Substitutions in a nanobody against a bacterial immunity protein

The target is a contact-dependent growth inhibition system immunity protein from Sphingomonadaceae: MRHRPLADVGKISFIAAMVAQKTDFGKTLEQLTGLRAGDPSDAPTELVEGILRSWKKPLNDLSNEEICDLVIQHDGYPFVLDLVFPKLETNPLFDGGHYPGDVLSVLIRADPEIWAERPQYKAALQSLYQRALHGSTDDVWGFRDSLGLPESGVQAN

The starting binder is a nanobody: QVQLVESGGGLVQAGGSLRLSCAASGFKIRFFTMAWYRQAPGKEREWVAAISPGGRTTRYADSVKGRFTISRDNAKNTVYLQMNSLKPEDTAVYYCNVGPGEFWGYGLDYWGQGTQVTVSA

Predicted starting complex, target first:
Amino acid sequence: MRHRPLADVGKISFIAAMVAQKTDFGKTLEQLTGLRAGDPSDAPTELVEGILRSWKKPLNDLSNEEICDLVIQHDGYPFVLDLVFPKLETNPLFDGGHYPGDVLSVLIRADPEIWAERPQYKAALQSLYQRALHGSTDDVWGFRDSLGLPESGVQAN
Amino acid sequence: QVQLVESGGGLVQAGGSLRLSCAASGFKIRFFTMAWYRQAPGKEREWVAAISPGGRTTRYADSVKGRFTISRDNAKNTVYLQMNSLKPEDTAVYYCNVGPGEFWGYGLDYWGQGTQVTVSA
């Protein structure tokens, strides 16, 4: 186990009324939460190392794969929602690096607590889900499988 | 200021029970996996239990499975560890910790003073 300094939690008291619902993408997760991630060089796996490095980068600098890994690992909430929802509004099958719709499929299955400070995003899920279902069978295979949905065209289609 | 404050430890006879609490301040635990660790004298700190942000998923080290129950109250920003059927080998300082996402075996770097649990034969 590693010793690290206690993180200061920055107070955003003034912006809580207007800006707390919109993340400054020039900041890191450390800055937004006041928590400090562990040293990536001490991570036990490449996945953990990547997550820890993602905490130390401005959100604007995260790759699609880094964003998806945060979403999948239930990390960076609520701020990661502000990153991914514009992408989902453009394309519900947004590919975070694993398959088309990977991010949306995780959000549909996510712990309800992730929406606590962003309920408008939960409300948008139904529309995004319906838009994703109208993609081609080939394009949505991973998405349907991850949700336990039967294959479209499973009978000779 | 981020703080994690553990309480509820004490001296108990083998077979007894204790309930530990971890009060968090300076951040909202509802967005994080929370975990308990313990450290016996001269030993490395070891993971004990973890709980997902909403409480839907819990995990336990094999040595405590079936005896310990982790829980959380996000409204009170507090995590609990119910410890039943305690054994002398459960004697340790117990710490709570916040983990990145669902990585309960690897925490963010926040440790409090802990709470001492001593189980006598």

The site includes a largely hydrophobic stretch of the target from T33 to W55, a patch from Q73 to P78, and an acidic stretch from D111 to E117. Numbering runs sequentially along each chain, not by an antibody scheme. All structures and binding changes here are computed predictions, not observations. Substitutions are always in the binder, and each round builds on the best design so far.

Q: What would you expect W104L, in CDR3, to do to binding?

A: Probably weaken it. W104 has no stable contact with the target, yet the variant cannot be placed reliably, so the contacts offer no explanation. The starting design stays.

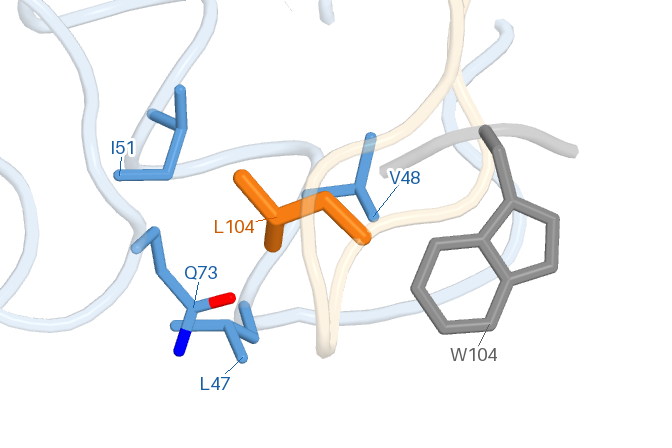
W104L overlaid on the earlier pose near target L47, V48, I51 and Q73, with the old side chain gray, the new one orange and target residues blue. In every panel, a dashed line is a polar contact in that particular model; the discussion ignores those that don't recur across predictions.

Q: After F32W, L108E and D109Q, how well does this binder bind?

A: Probably far less well, so all are dropped. F32 in CDR1 and L108 in CDR3 both rest against target L35 and W55, while D109 only grazes target R36. The variant has no dependable pose. Burying a charge at 108 could be costly, but no single substitution can be blamed.

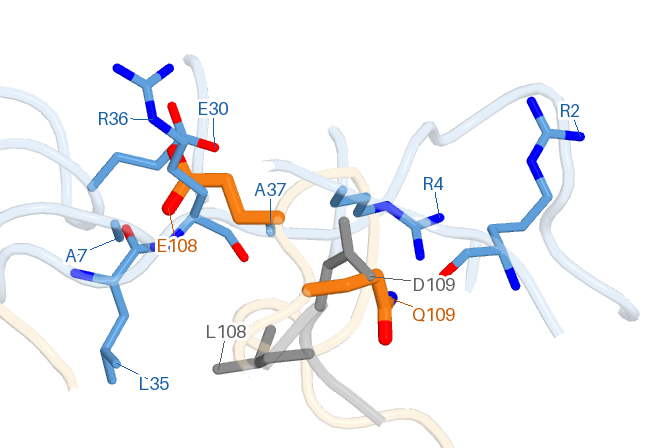
L108E and D109Q overlaid on the earlier pose, with target residues including L35, R36 and A37.

Q: True or false: R56N, in CDR2, would outperform the best design so far.

A: False, they are predicted to tie, and R56 stays. Arginine hydrogen-bonds to the backbone of target R109 and A110 and lies against D111. Asparagine merely brushes target D111 and P112, which suggests that the arginine's contacts add little.

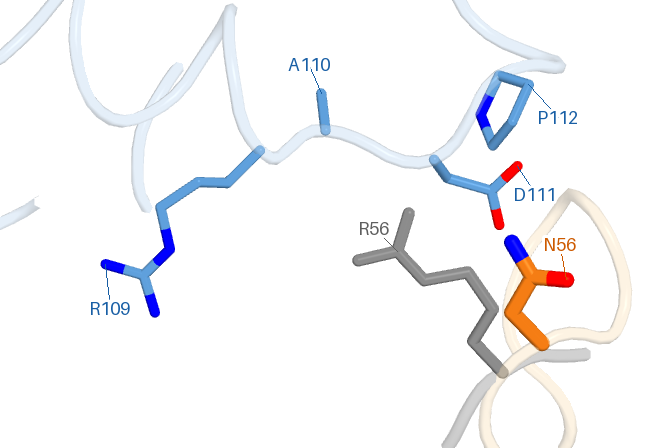
R56N beside target R109, A110, D111 and P112.

Q: Is the variant with R56K, Y106N and L108Y a stronger binder?

A: No, it is predicted to be much weaker and is discarded. In CDR3, Y106 covers target P44, V48 and L52, and L108 fits against L35, A37 and W55. No reliable pose emerges. Disturbing two hydrophobic contacts may matter more than shortening residue 56, though the effects are not separated.

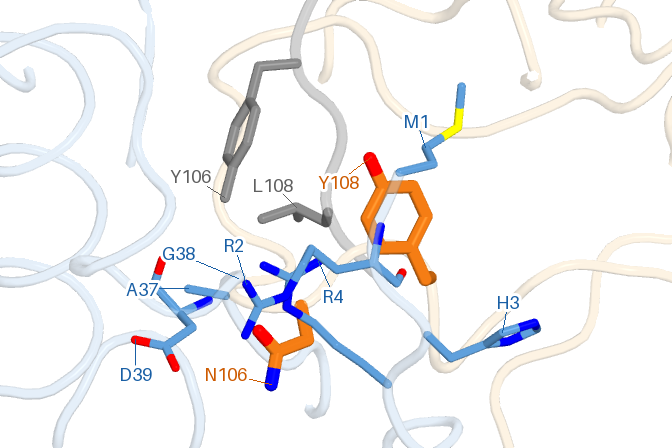
L108Y and Y106N overlaid on the earlier pose, with target residues including R2, A37, G38 and D39.

Q: What should F31A, in CDR1, do to binding?

A: Probably weaken it, so F31 stays. Its ring nestles among target Y77, P78, I114, A116 and E117. Alanine is likely too small to fill that space, and the variant's placement is uncertain.

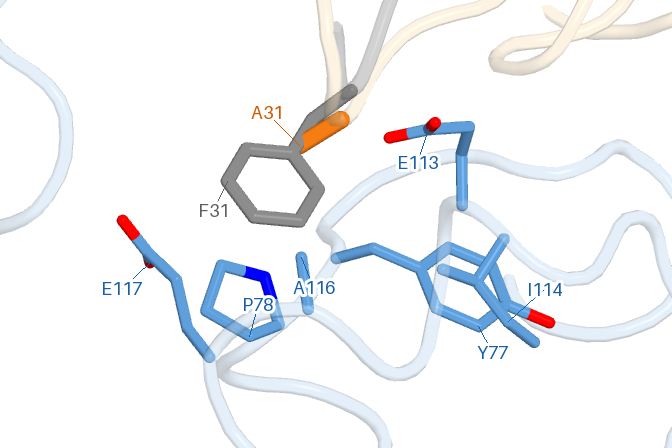
F31A with target residues including Y77, P78, I114 and A116.

Q: How well does the binder bind after F32W, G54P and D109N?

A: Probably much less well, and none is kept. F32 contacts target T33, L35 and W55, the backbone of G54 in CDR2 hydrogen-bonds to target D111, and D109 has little contact. Tryptophan may crowd its site, and proline lacks a backbone NH to donate, but with no trustworthy pose the cause stays open.

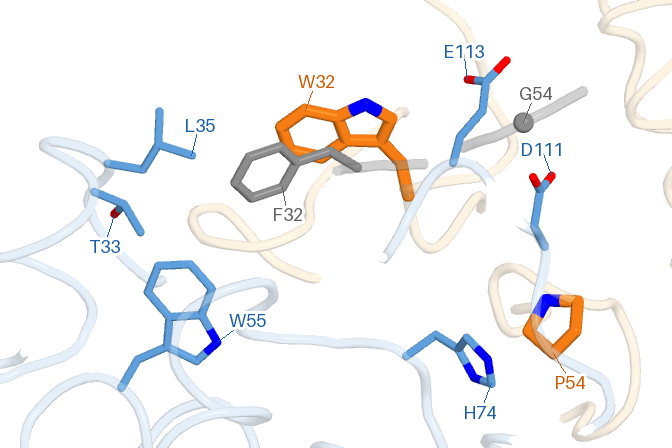
F32W and G54P with target residues including L35, W55 and D111.

Q: True or false: P100L, in CDR3, would beat the best design so far.

A: True, it is predicted to bind better and is carried forward. Proline lightly touches target I51, L52 and D75, and leucine lightly touches L52, W55 and D75. These faint contacts hardly explain the gain, though leucine may suit the hydrophobic surroundings or free the loop's backbone.

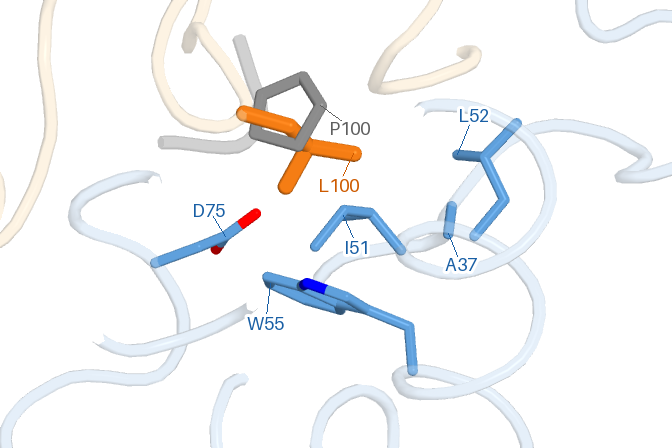
P100L beside target I51, L52, W55 and D75.

Q: Is the R30F variant, changed in CDR1, a stronger binder?

A: No, it is modelled as far weaker, so R30 stays. Phenylalanine keeps the contact with target A116 but cannot form the salt bridge to E113, and binder R56 loses its hydrogen bond to target A110. This acidic stretch appears to favor a positive charge.

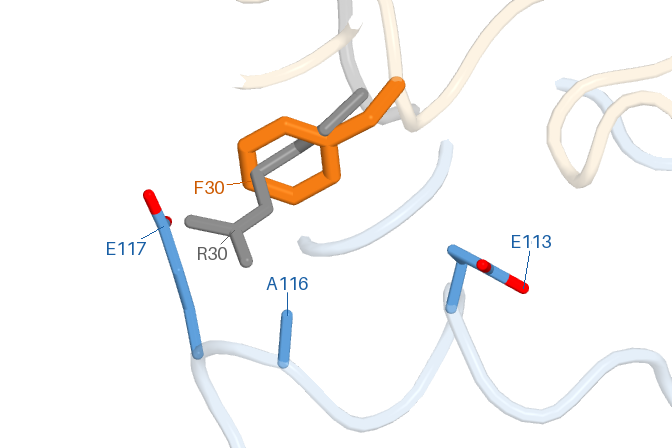
R30F beside target E113, A116 and E117.

Q: What would you expect from W104L on the design carrying L100?

A: Probably much stronger binding, and it is kept. Where tryptophan has no lasting contact, leucine settles against target V48. Binder L100 also reaches V48, and the backbones of binder G101 and E102 hydrogen-bond to target D75 and Q73, respectively. Only P100L distinguishes this from the first round, so the two leucines seem to seat CDR3 cooperatively.

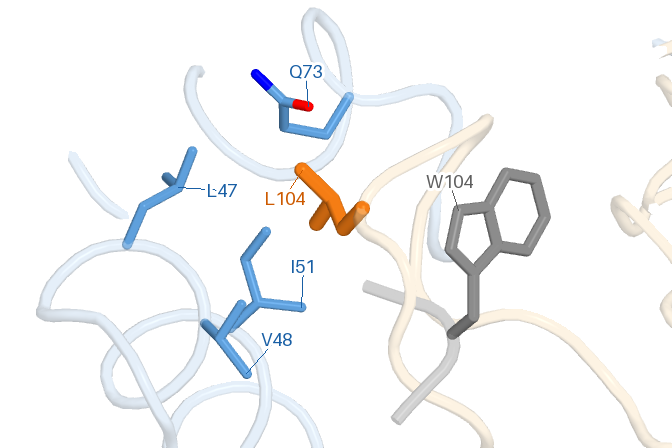
W104L near target L47, V48, I51 and Q73, with the old binder overlaid on the new pose.

Q: After F103Y, in CDR3, how well does this binder bind?

A: Probably far less well, so it is set aside. Phenylalanine has no consistent contact, whereas tyrosine lies against target L47, V48 and Q73. Meanwhile binder L100 and L104 lose V48, and E102 loses target H74. In this version of the loop, tyrosine may displace more useful neighbors.

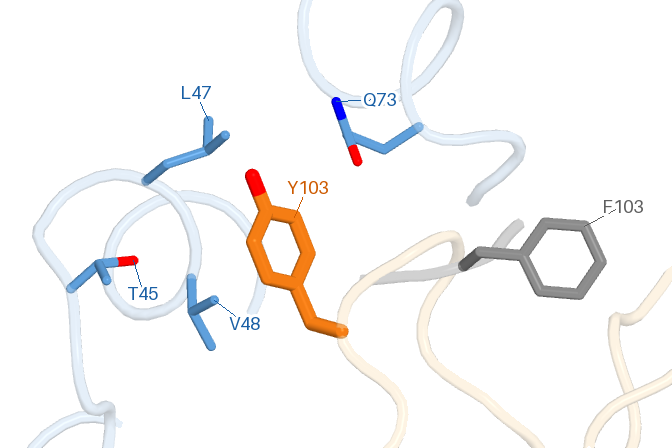
F103Y near target T45, L47, V48 and Q73, with the old binder overlaid on the new pose.

Q: True or false: I29F, in CDR1, would outperform the best design so far.

A: False, it is predicted to fall far short, and I29 stays. Neither residue makes steady contact with the target. Contacts shift elsewhere, with binder F32 gaining target T33 and binder D109 losing target G38. The larger ring might reshape CDR1 from within, but the contacts do not settle this.

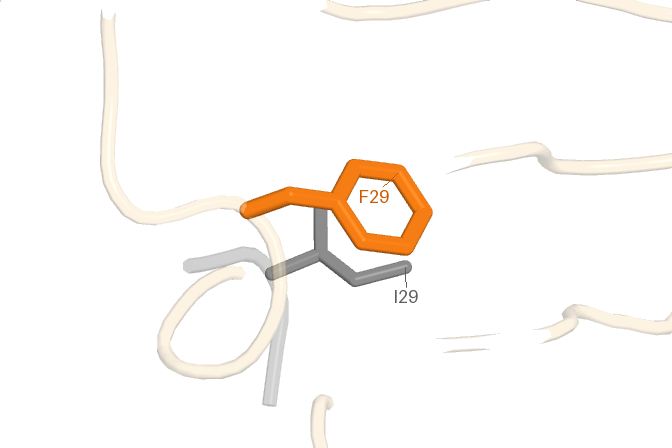
I29F, with no target residue close enough to be drawn.

Q: Does D109T, in CDR3, give a stronger binder?

A: No, a much weaker one by prediction, so D109 stays. Both residues hydrogen-bond to the backbone of target R36, but threonine gives up the packing against R36 and G38. Binder F31 also loses target A116, and L100 loses V48. Removing a negative charge near an arginine may contribute.

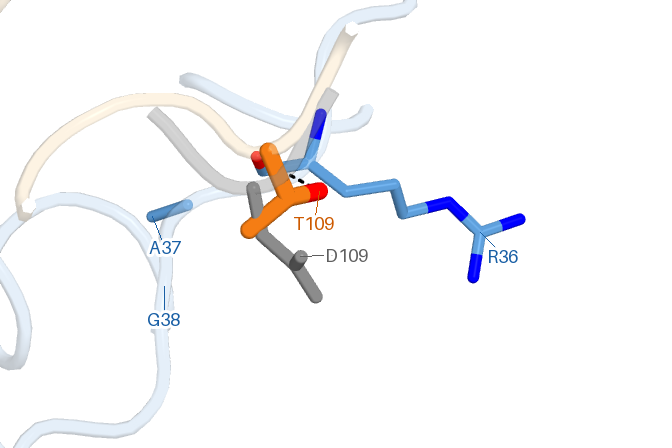
D109T beside target R36, A37 and G38.

Q: What would G26D, P53S and Y106F together do to binding?

A: Probably nothing, and they are not adopted. Position 26 in CDR1 skims target T33 either way, and serine at 53 in CDR2 adds a hydrogen bond to target H74. F106 keeps tyrosine's contacts with target P44, V48 and L52, hinting that the ring matters more than the hydroxyl. Binder L100 loses V48 here too, so that loss alone is a poor explanation for earlier setbacks.

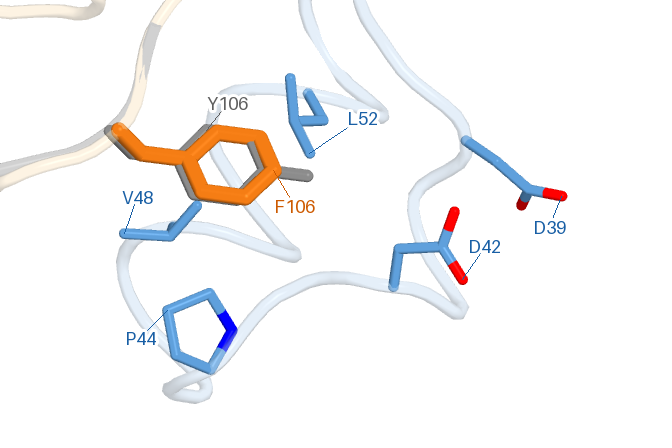
Y106F with target residues including P44, V48 and L52.

Q: How well does the binder bind after R56G, E102L and F103Y?

A: Probably better, and all three are carried forward. Glycine gives up arginine's salt bridge to target D111, but the G55 and G56 backbones and binder S52 now hydrogen-bond to it. L102 keeps glutamate's contacts with target Q73 and H74 and adds a backbone hydrogen bond to Q73. Y103 rests on Q73 and bonds to it through its own backbone. Binder K28 loses its salt bridge to target E117. No substitution can claim the gain alone, and the effect of F103Y seems to depend on its partners.

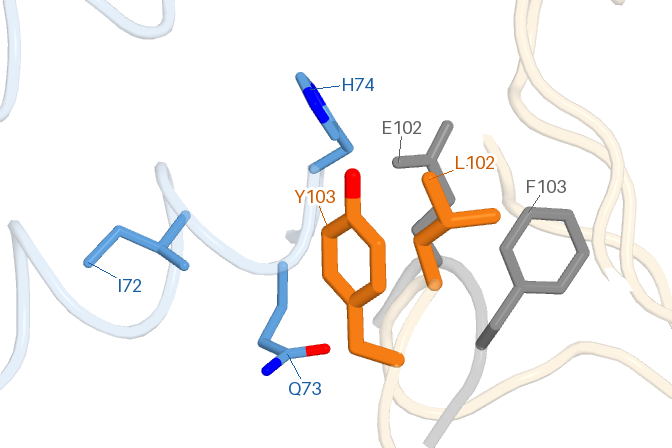
E102L and F103Y beside target I72, Q73 and H74.

Q: True or false: Y106K would outperform the best design so far.

A: False, it is expected to do far worse, so Y106 stays. The ring spans target P44, V48 and L52, while lysine scarcely reaches V48. A flexible, charged side chain is probably a poor cover for this hydrophobic patch.

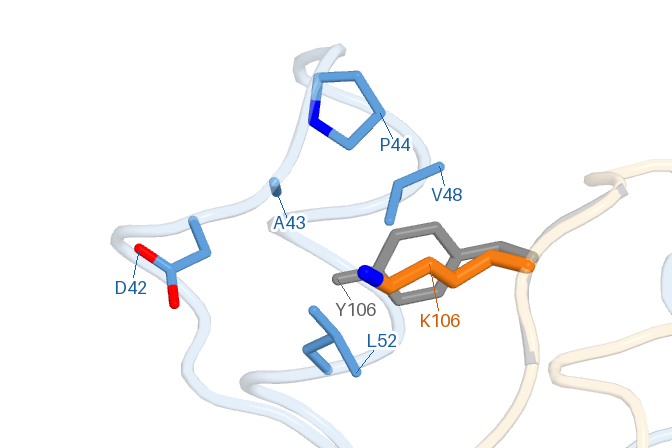
Y106K with target residues including P44, V48 and L52.

Q: Is the variant with F32H, T33S and Y103F a stronger binder?

A: No, it is computed to be much weaker and is dropped. H32 keeps target L35 but loses target T33, and binder S33 loses threonine's faint contact with target Q73 and H74. F103 still rests on Q73, but the backbone hydrogen bond there is gone, as is one from L102. Binder G55 and G56 also release target D111. These losses may add up, but cannot be assigned to one substitution.

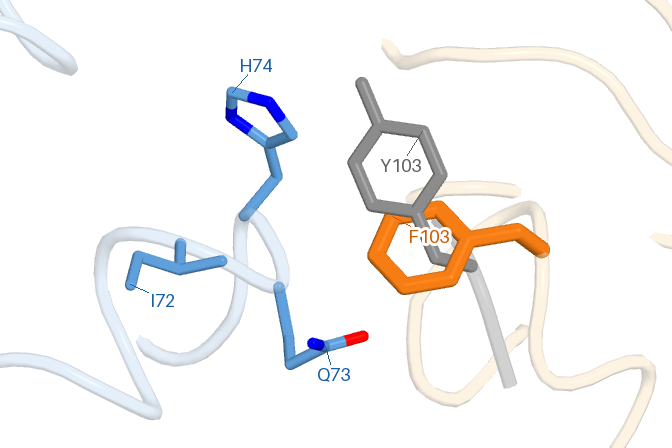
Y103F beside target I72, Q73 and H74.

Q: What do you expect Y110A, at the end of CDR3, to do?

A: Probably weaken binding, so Y110 stays. Tyrosine lies against target L35 and R36 and hydrogen-bonds to the R36 backbone, whereas alanine only grazes L35. Binder G55 and G56 also lose target D111, and L100 loses W55, suggesting that the tyrosine helps steady the wider interface.

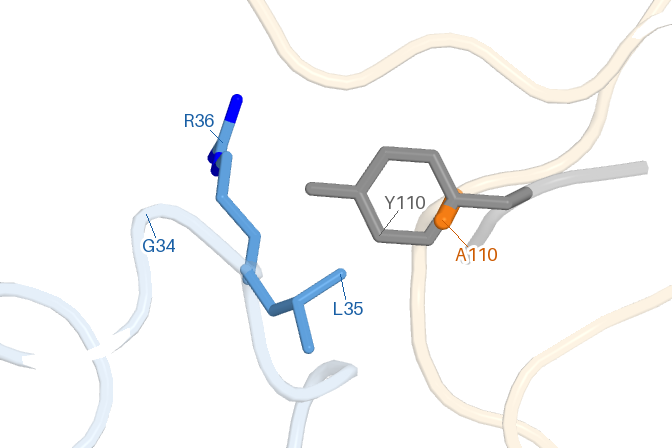
Y110A beside target G34, L35 and R36.

Q: After L102I, how well does this binder bind?

A: Probably less well, so L102 stays. Isoleucine retains the hydrogen bonds to target Q73 and the contact with H74, and even adds packing against Q73. The contacts do not explain the decline, though branching close to the backbone might strain the loop.

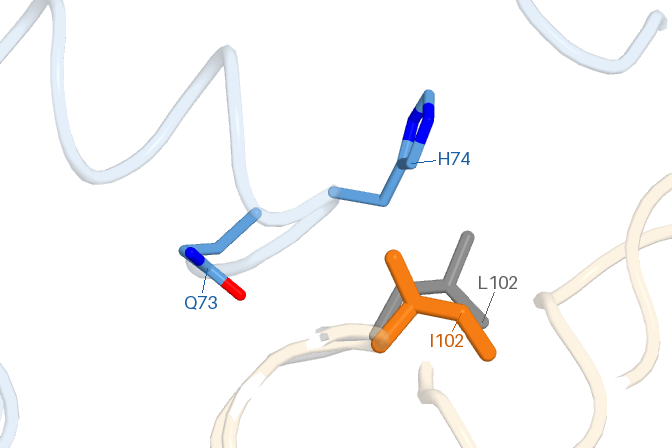
L102I beside target Q73 and H74.

The best design overall carries R56G, P100L, E102L, F103Y and W104L. It has a confidently modelled interface and is predicted to bind far better than the start.

Its sequence is: QVQLVESGGGLVQAGGSLRLSCAASGFKIRFFTMAWYRQAPGKEREWVAAISPGGGTTRYADSVKGRFTISRDNAKNTVYLQMNSLKPEDTAVYYCNVGLGLYLGYGLDYWGQGTQVTVSA

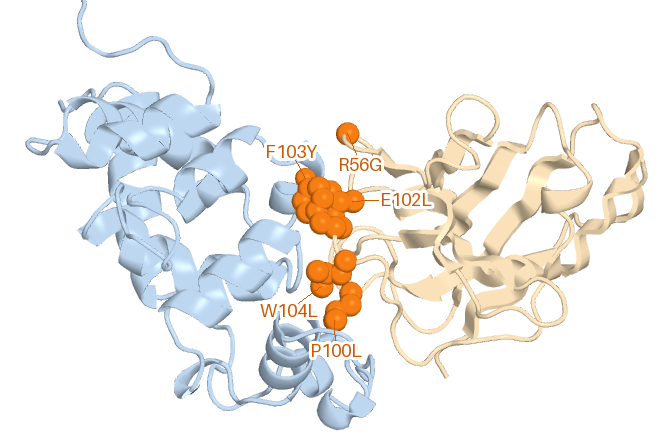
The whole final complex, with the target pale blue, the binder pale orange and side chains that differ from the start as orange spheres.

The predictions favor a binder that covers the target's L47, V48, I51, L52 and W55 with leucines at 100 and 104, flanked by an aromatic ring at 106. Around target L35 they favor keeping binder F32, L108 and Y110, with D109 beside target R36. CDR1 does best with a large hydrophobic residue at 31, against target Y77, P78 and I114, and a positive charge at 30, facing E113. Target Q73 and D111 are held mainly by backbone hydrogen bonds, from binder L102 and Y103 and from the glycines at 54 to 56, respectively.

The predictions disfavor alanine at 31 or 110, lysine at 106, phenylalanine at 29 or 30, threonine at 109 and isoleucine at 102. They also warn against judging a substitution out of context: leucine at 104 helps only once L100 is present, and tyrosine at 103 appears in an improved design only alongside G56 and L102.